Side-chain swaps in a minibinder against a YHS domain-containing protein

The binder covered a patch of a YHS domain-containing protein from Flavobacteriia, made up of a short helical stretch, a lysine-rich loop and a neighboring loop bearing a tryptophan. All structures and binding outcomes here were computed, with no affinity measurements behind them.

Target: MRKFIIIILAFVSFGINAQQTDYNLKKGYAAEGYDVTEYFNNKAVEGHKDFTHAYDGVKFKFANQANLDKFKANPTQFLPQYGGYCAYAVADKGKKVGVDPETFEIRDGKLYLFYNSWGNNTLENWTEEGPEKLKAQADAAWAKVQYEKS

Starting binder: QLLKFLENDPEYKRIRKILKKIVQRIQIFIMKYYGDNLNNPIVKFIMKILKKLFWFLKDDDDDDDDYDYKHFKKMLKKLKQ

Folding the sequences together gives this model.
């Protein structure tokens, strides 16, 4: 009985370690290399190559050392929702679509990023159609796809 | 349900990408030559339809077009500094 419990726990641990939350990476960086902490100051700021940090196997860039230290102290506070994929695409289609790192919204203390290219701004769609409703839809859809690699 | 089945058909994916690029080129043309007319009800309505059609056709495998636009936008931002 004790040996079966150890084998089951080892198997569950192996399975858990194989499931990684998928992130929208460009050149190996989340949020297109933008500083995720600066969004919470209502600014989209590119990170600098000298201030990088890996969290949960995902690399992030920061504009300065102070922002890097802030992220390290509480990383989950600053993570983009839905791996940094377009929140509207996740809500509307359950699809992982790339984003414009300068098109964002802070809502209820969380960072949302959006596709915005060639006149197609999905933050406008999100705002018009109801962000609270779409957030609930995106949360449900993300649960289904969050461990799939794009 | 039929549309979800077709999403994995390679020929459907190819046609969908072509149609999306055509719609996008029409949007770019309107923005370039009629950008000052976006408050016009006819132009606004046409752009609304095109945006909905573009989004219907948009899939997760189209990031290369967005990269080119983002790169161009960054280049213009640097020139203005």

The binder had 81 residues. Higher residue numbers belong to the target, and lower ones to the binder unless marked otherwise. At the start, W55 in helix 3 lay against Y88, A89, K93, Y115 and T122, and hydrogen-bonded to D92 and the K93 backbone. Helices 2 and 4 flanked W118, while an acidic binder loop met K95 and K96. Each variant was made from the template, the best design so far, and compared with it.

1. F56D/K73H replaced a helix 3 phenylalanine that grazed K93 and a helix 4 lysine paired with D100. The variant was predicted to be neutral, and the template stayed. D56 still grazed K93, while H73 had no lasting partner. The salt bridge to D100 appeared dispensable here.

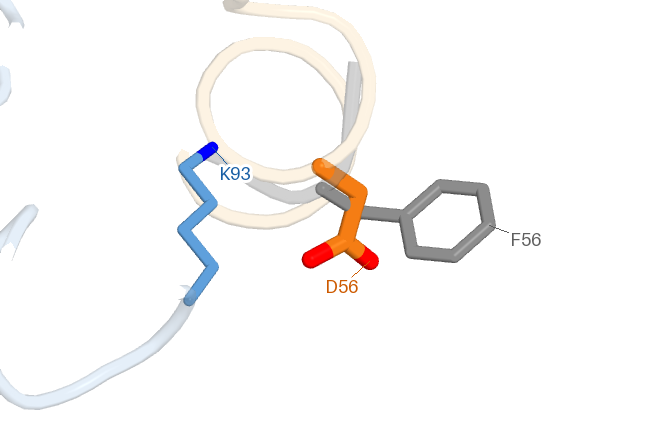
F56D beside target K93, with the old side chain gray, the new one orange and target residues blue. The close-ups each come from a single predicted structure, whose polar contacts are dashed; the description keeps to bonds found in a majority of the models.

2. I28V/D60W/K70F altered a helix 2 contact with W118, a loop contact with K96 and a helix 4 salt bridge to target E32. The calculation strongly disfavored it. No reliable binding arrangement emerged, so the loss could not be traced to one swap.

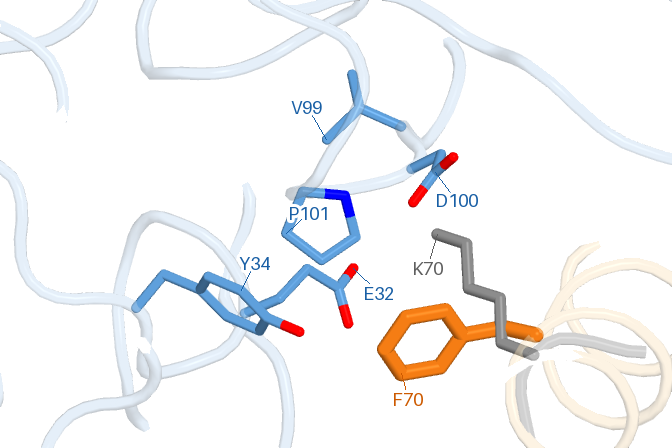
K70F with target E32, Y34, V99, D100 and P101.

3. L3E/F72Y changed residues in helices 1 and 4, neither in steady contact with the target. Predicted binding was stronger, and this became the template. E3 remained unengaged, but Y72 rested against W118 as Q24 lost that contact. Aromatic packing may have helped, although the swaps were not tested separately.

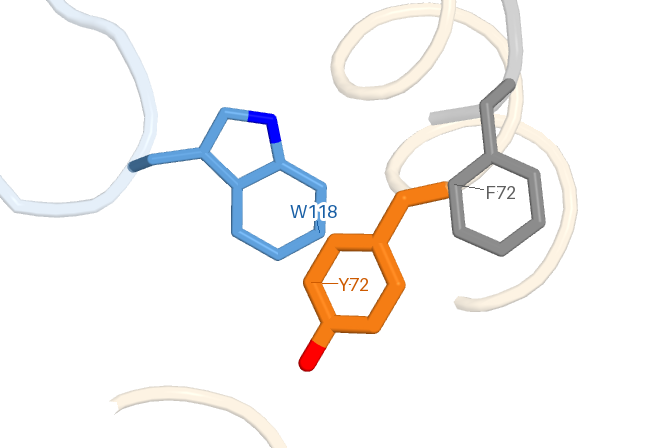
F72Y beside target W118.

4. K58A/Y69T/L76Q shortened loop residue K58, which touched V97 and Y115 and made a backbone hydrogen bond to K93, and helix 4 residue Y69, which spanned N116, S117 and W118. L76 had no stable contact. A weaker binder was expected. The pose shifted, with A58 keeping only the backbone bond and T69 touching and hydrogen-bonding to W118 alone. The smaller side chains probably covered too little surface.

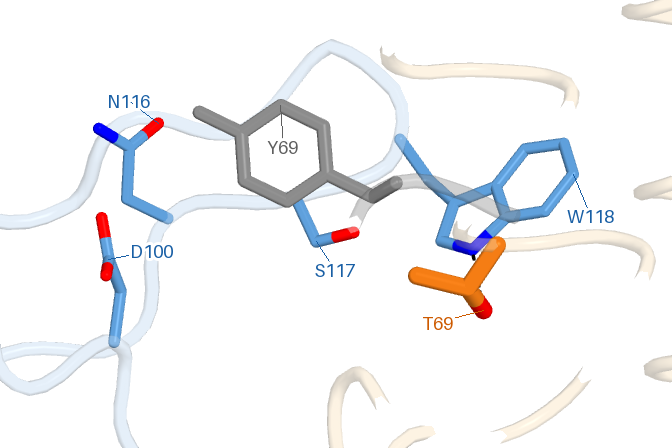
Y69T with target D100, N116, S117 and W118.

5. M31D/Y69F put a charge in helix 2, where methionine brushed W118, and removed the hydroxyl from the tyrosine spanning N116 to W118. The pair was predicted to be severely damaging. The binder could not be placed with confidence. An aspartate beside the indole ring might have been costly, but the missing hydroxyl could also have mattered.

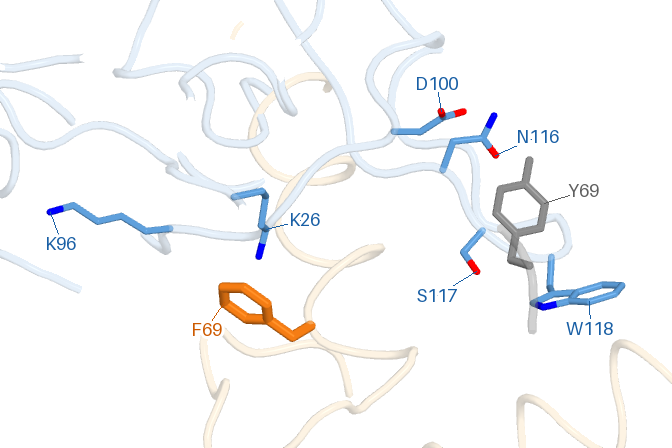
Y69F laid onto the earlier design's pose, with target K26, K96, D100, N116, S117 and W118.

6. D60A/K73L removed an aspartate lying against K95 and K96 and a lysine bridging to D100 and E102. Predicted binding was far weaker. A60 touched only K96, L73 disengaged, and D59 lost its salt bridge to K95. Since variant 1 had tolerated losing K73, reduced negative charge beside the target's lysines was the likelier cause.

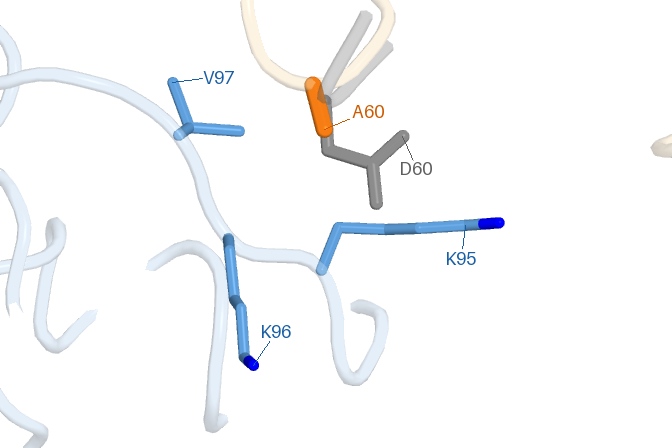
D60A with target K95, K96 and V97.

7. K51R/Y72F/L79A changed a helix 3 lysine hydrogen-bonded to the G119 backbone, the tyrosine against W118 and a helix 4 leucine without steady contact. The calculation disfavored the combination. R51 touched G119 without the hydrogen bond, F72 still met W118, and Q27 and F54 lost N120. A poorer fit along this target loop was plausible.

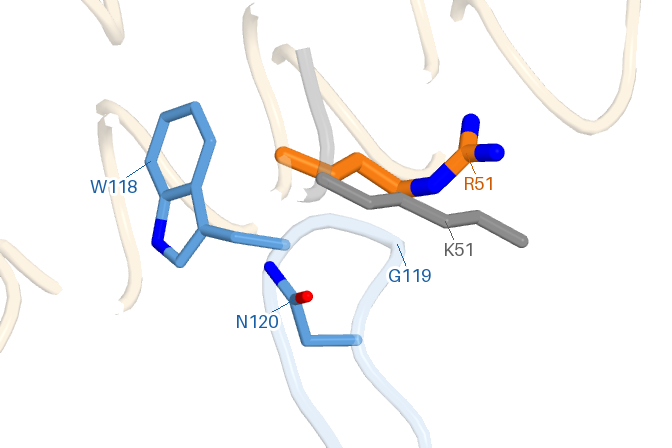
K51R with target W118, G119 and N120.

8. F54D/K58P replaced the helix 3 ring touching Y115 and N120 and the lysine contacting K93, V97 and Y115. It was predicted to be highly deleterious. In a different pose, D54 hydrogen-bonded to Y115 and touched W118, while P58 had no steady partner. Proline, which is rigid and lacks an amide hydrogen, may have disrupted the backbone pairing with K93.

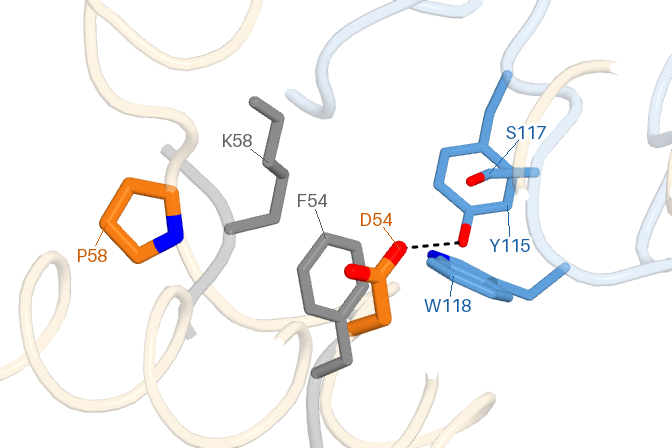
F54D/K58P, with the old binder laid onto the new pose and target Y115, S117 and W118 drawn.

9. K32M/Y69H swapped a helix 2 lysine lying along W118 and the tyrosine covering N116 to W118. The result was expected to be a much weaker binder. M32 left the interface, and D60 lost K96. H69 touched S117 and W118 and hydrogen-bonded to S117, apparently too little to compensate.

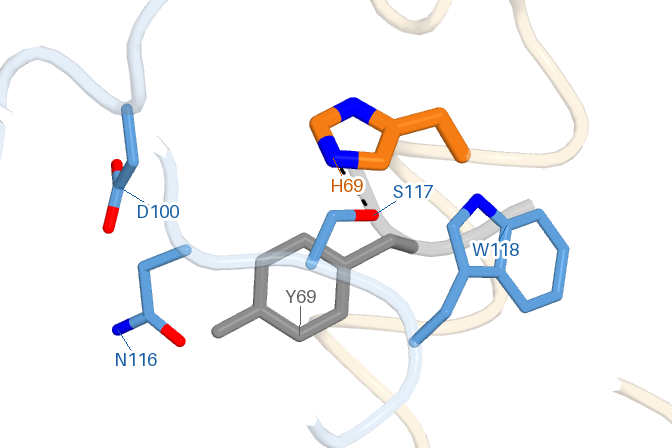
Y69H with target D100, N116, S117 and W118.

10. K32I/Y69S gave the same two W118 neighbors a branched side chain and a small polar one. Predicted binding fell sharply. The binder settled differently, with I32 against K93 and K95 and S69 unengaged. Removing both contacts may have left W118 unable to anchor the earlier pose.

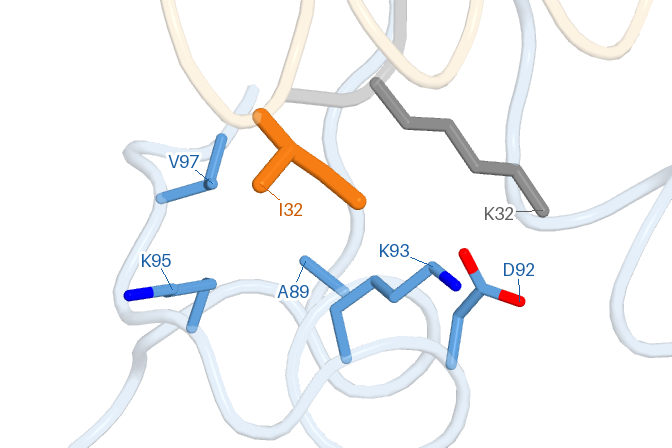
K32I, with the old binder laid onto the new pose and target A89, D92, K93, K95 and V97 drawn.

11. I28K/D68F/Y72F changed I28 and Y72, both against W118, and D68 in helix 4, which only skimmed it. This set was heavily disfavored by the calculation, and no dependable pose was found. Burying a lysine in place of isoleucine was one possible cause among the three swaps.

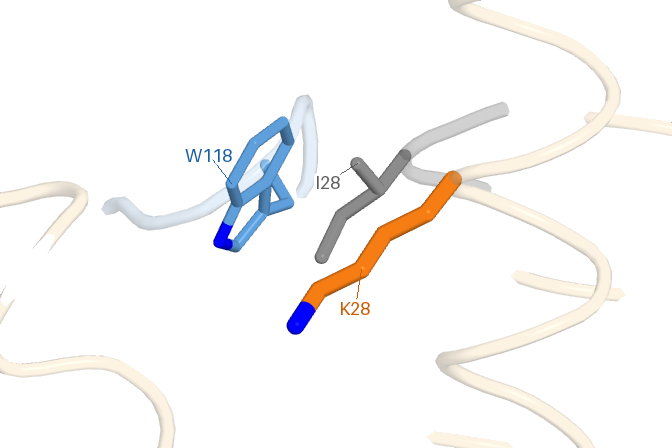
I28K beside target W118.

12. K58L/D65Q replaced the lysine at K93, V97 and Y115 and a loop aspartate with no lasting contact. The swaps were predicted to be deleterious. In a shifted pose, L58 kept the K93 backbone bond and Y115 but missed V97, while F54 moved from Y115 and N120 to W118. Hydrophobicity alone seemed insufficient at position 58.

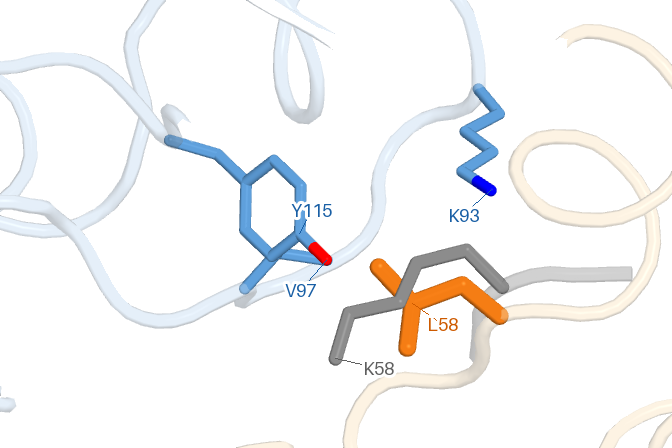
K58L with target K93, V97 and Y115.

13. K58S/D60Y changed that same lysine and the aspartate beside K95 and K96. Much weaker binding was predicted, without a trustworthy pose. Serine offered little nonpolar surface for V97 and tyrosine no charge for the lysines, and either might have been responsible.

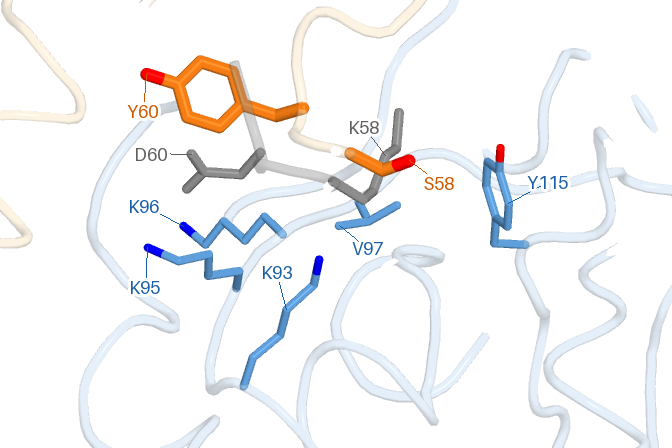
K58S/D60Y with target K93, K95, K96, V97 and Y115.

14. K51Q/F54V/K58V altered the hydrogen bond donor to G119, the ring against Y115 and N120, and the lysine at K93, V97 and Y115. The variant was predicted to be advantageous and became the template. As the pose shifted, Q51 met G119 and made a backbone hydrogen bond to N120. V54 made only light contacts, and V58 retained both the K93 bond and V97, unlike alanine or leucine. Q27 and Y72 gained hydrogen bonds to the W118 backbone. The compact valines may have let the binder seat better, though no swap was isolated.

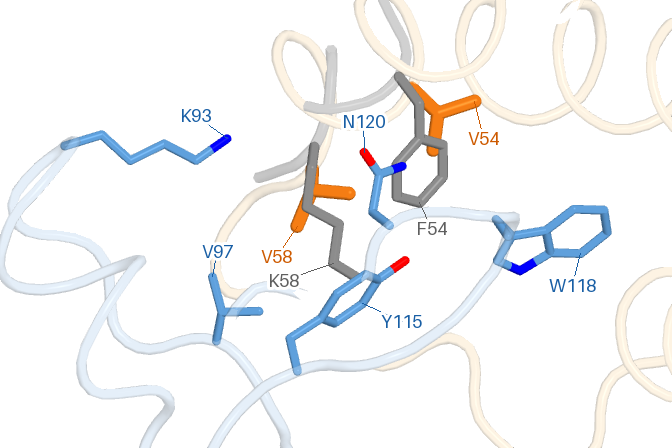
K58V/F54V with target K93, V97, Y115, W118 and N120.

15. E7T/Q27N shortened a helix 1 glutamate grazing K95 and the helix 2 glutamine bonded to the W118 backbone. The calculation disfavored it by a wide margin. T7 lost K95, and although N27 kept its bond, Y72 lost its own to W118. These modest changes did not explain so large a drop.

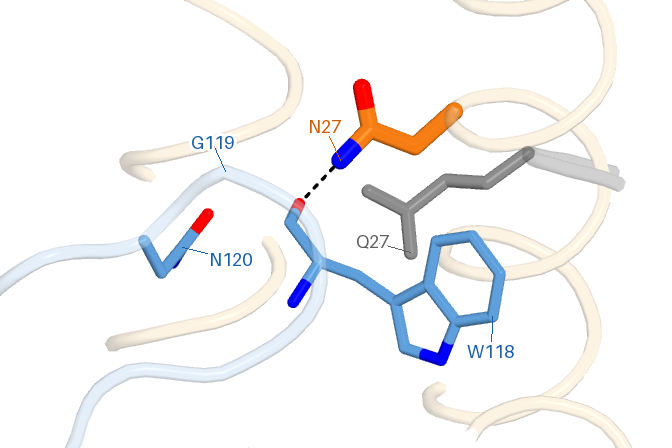
Q27N with target W118, G119 and N120.

16. D60R/Y72F reversed the charge beside K96 and removed the hydroxyl bonded to the W118 and G119 backbones. A far weaker binder was expected. R60 formed a salt bridge with target D22 and hydrogen bonds with Y85 and S150, but brought positive charge close to K96. D59 lost its K95 bridge, and F72 kept only packing. Repulsion and lost bonds probably outweighed the new contacts.

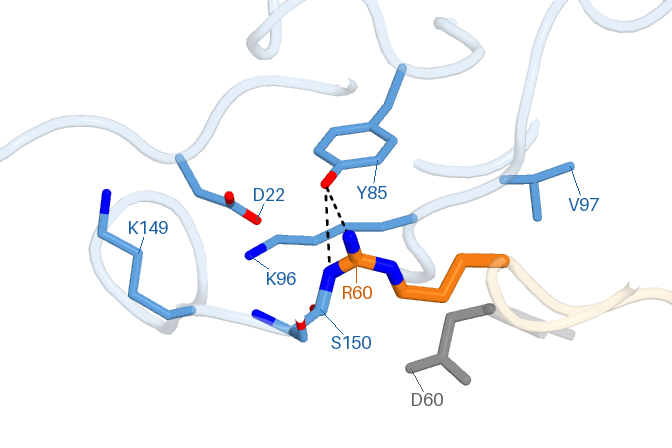
D60R with target D22, Y85, K96, V97, K149 and S150.

17. F56M/Y69Q replaced the rings that brushed K93 and rested against W118, respectively. Predicted binding was weaker. M56 still brushed K93, and Q69 touched W118 and bonded to S117, but Y72 lost its bonds to the target backbone. Position 56 had tolerated aspartate, making the loss of Y69 the likelier cause.

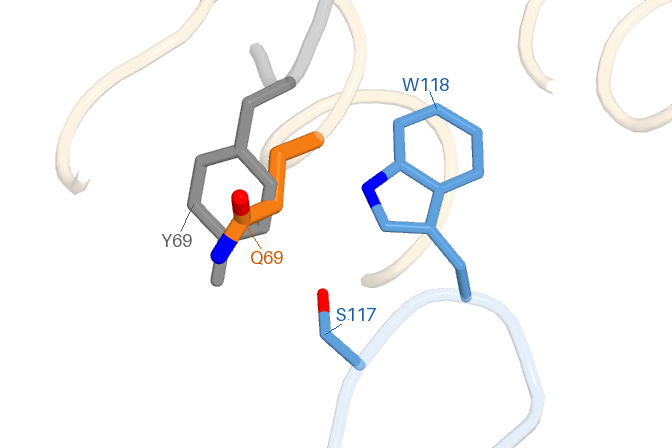
Y69Q with target S117 and W118.

18. Q27M/M75L exchanged the glutamine bonded to the W118 backbone and a helix 4 methionine without steady contact. The pair was predicted to be beneficial and was carried forward. M27 lay against W118, L75 stayed unengaged and E7 settled against K95, while Y72 lost its W118 hydrogen bond. Methionine's flexible nonpolar chain plausibly suited the indole, though L75 may have contributed.

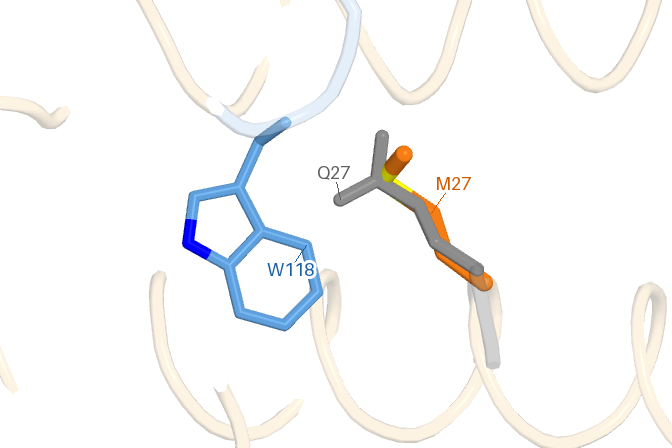
Q27M beside target W118.

Variant 18 was the best overall, carrying L3E/Q27M/K51Q/F54V/K58V/F72Y/M75L. Its interface was modelled with confidence, and its predicted binding was far stronger than that of the starting design.

Final binder: QLEKFLENDPEYKRIRKILKKIVQRIMIFIMKYYGDNLNNPIVKFIMKILQKLVWFLVDDDDDDDDYDYKHYKKLLKKLKQ

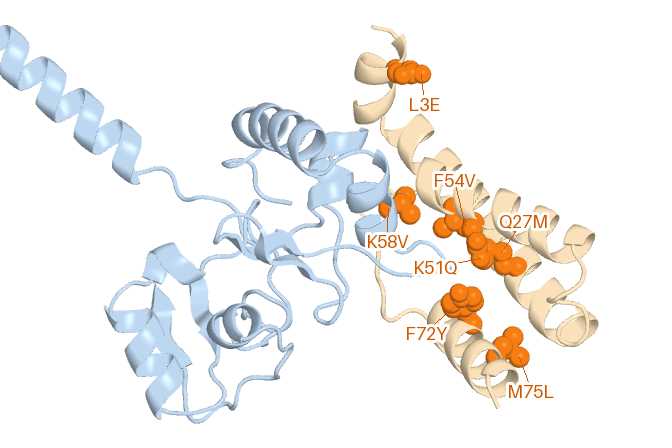
The final complex, with the target pale blue, the binder pale orange and side chains differing from the start as orange spheres.

For this target, the predictions favored enclosing W118 with mostly nonpolar and aromatic side chains: M27, I28, V54, Y69 and Y72, joined by Q24. Both tyrosines also supplied hydrogen bonds, Y69 to S117 and Y72 to the G119 backbone, while Q51 met G119 and N120. W55 provided a broad contact around Y88, A89, D92, K93, Y115 and T122, although it was never varied. Position 58 did best with a compact valine that reached V97 and kept the backbone bond to K93. Acidic D59 and D60 suited K95 and K96.

The predictions argued against replacing D60 or either tyrosine, introducing charge at 28 or 31 beside W118, and putting proline or a very small residue at 58. These swaps always came with others, so the cautions are inferences from their combined outcomes.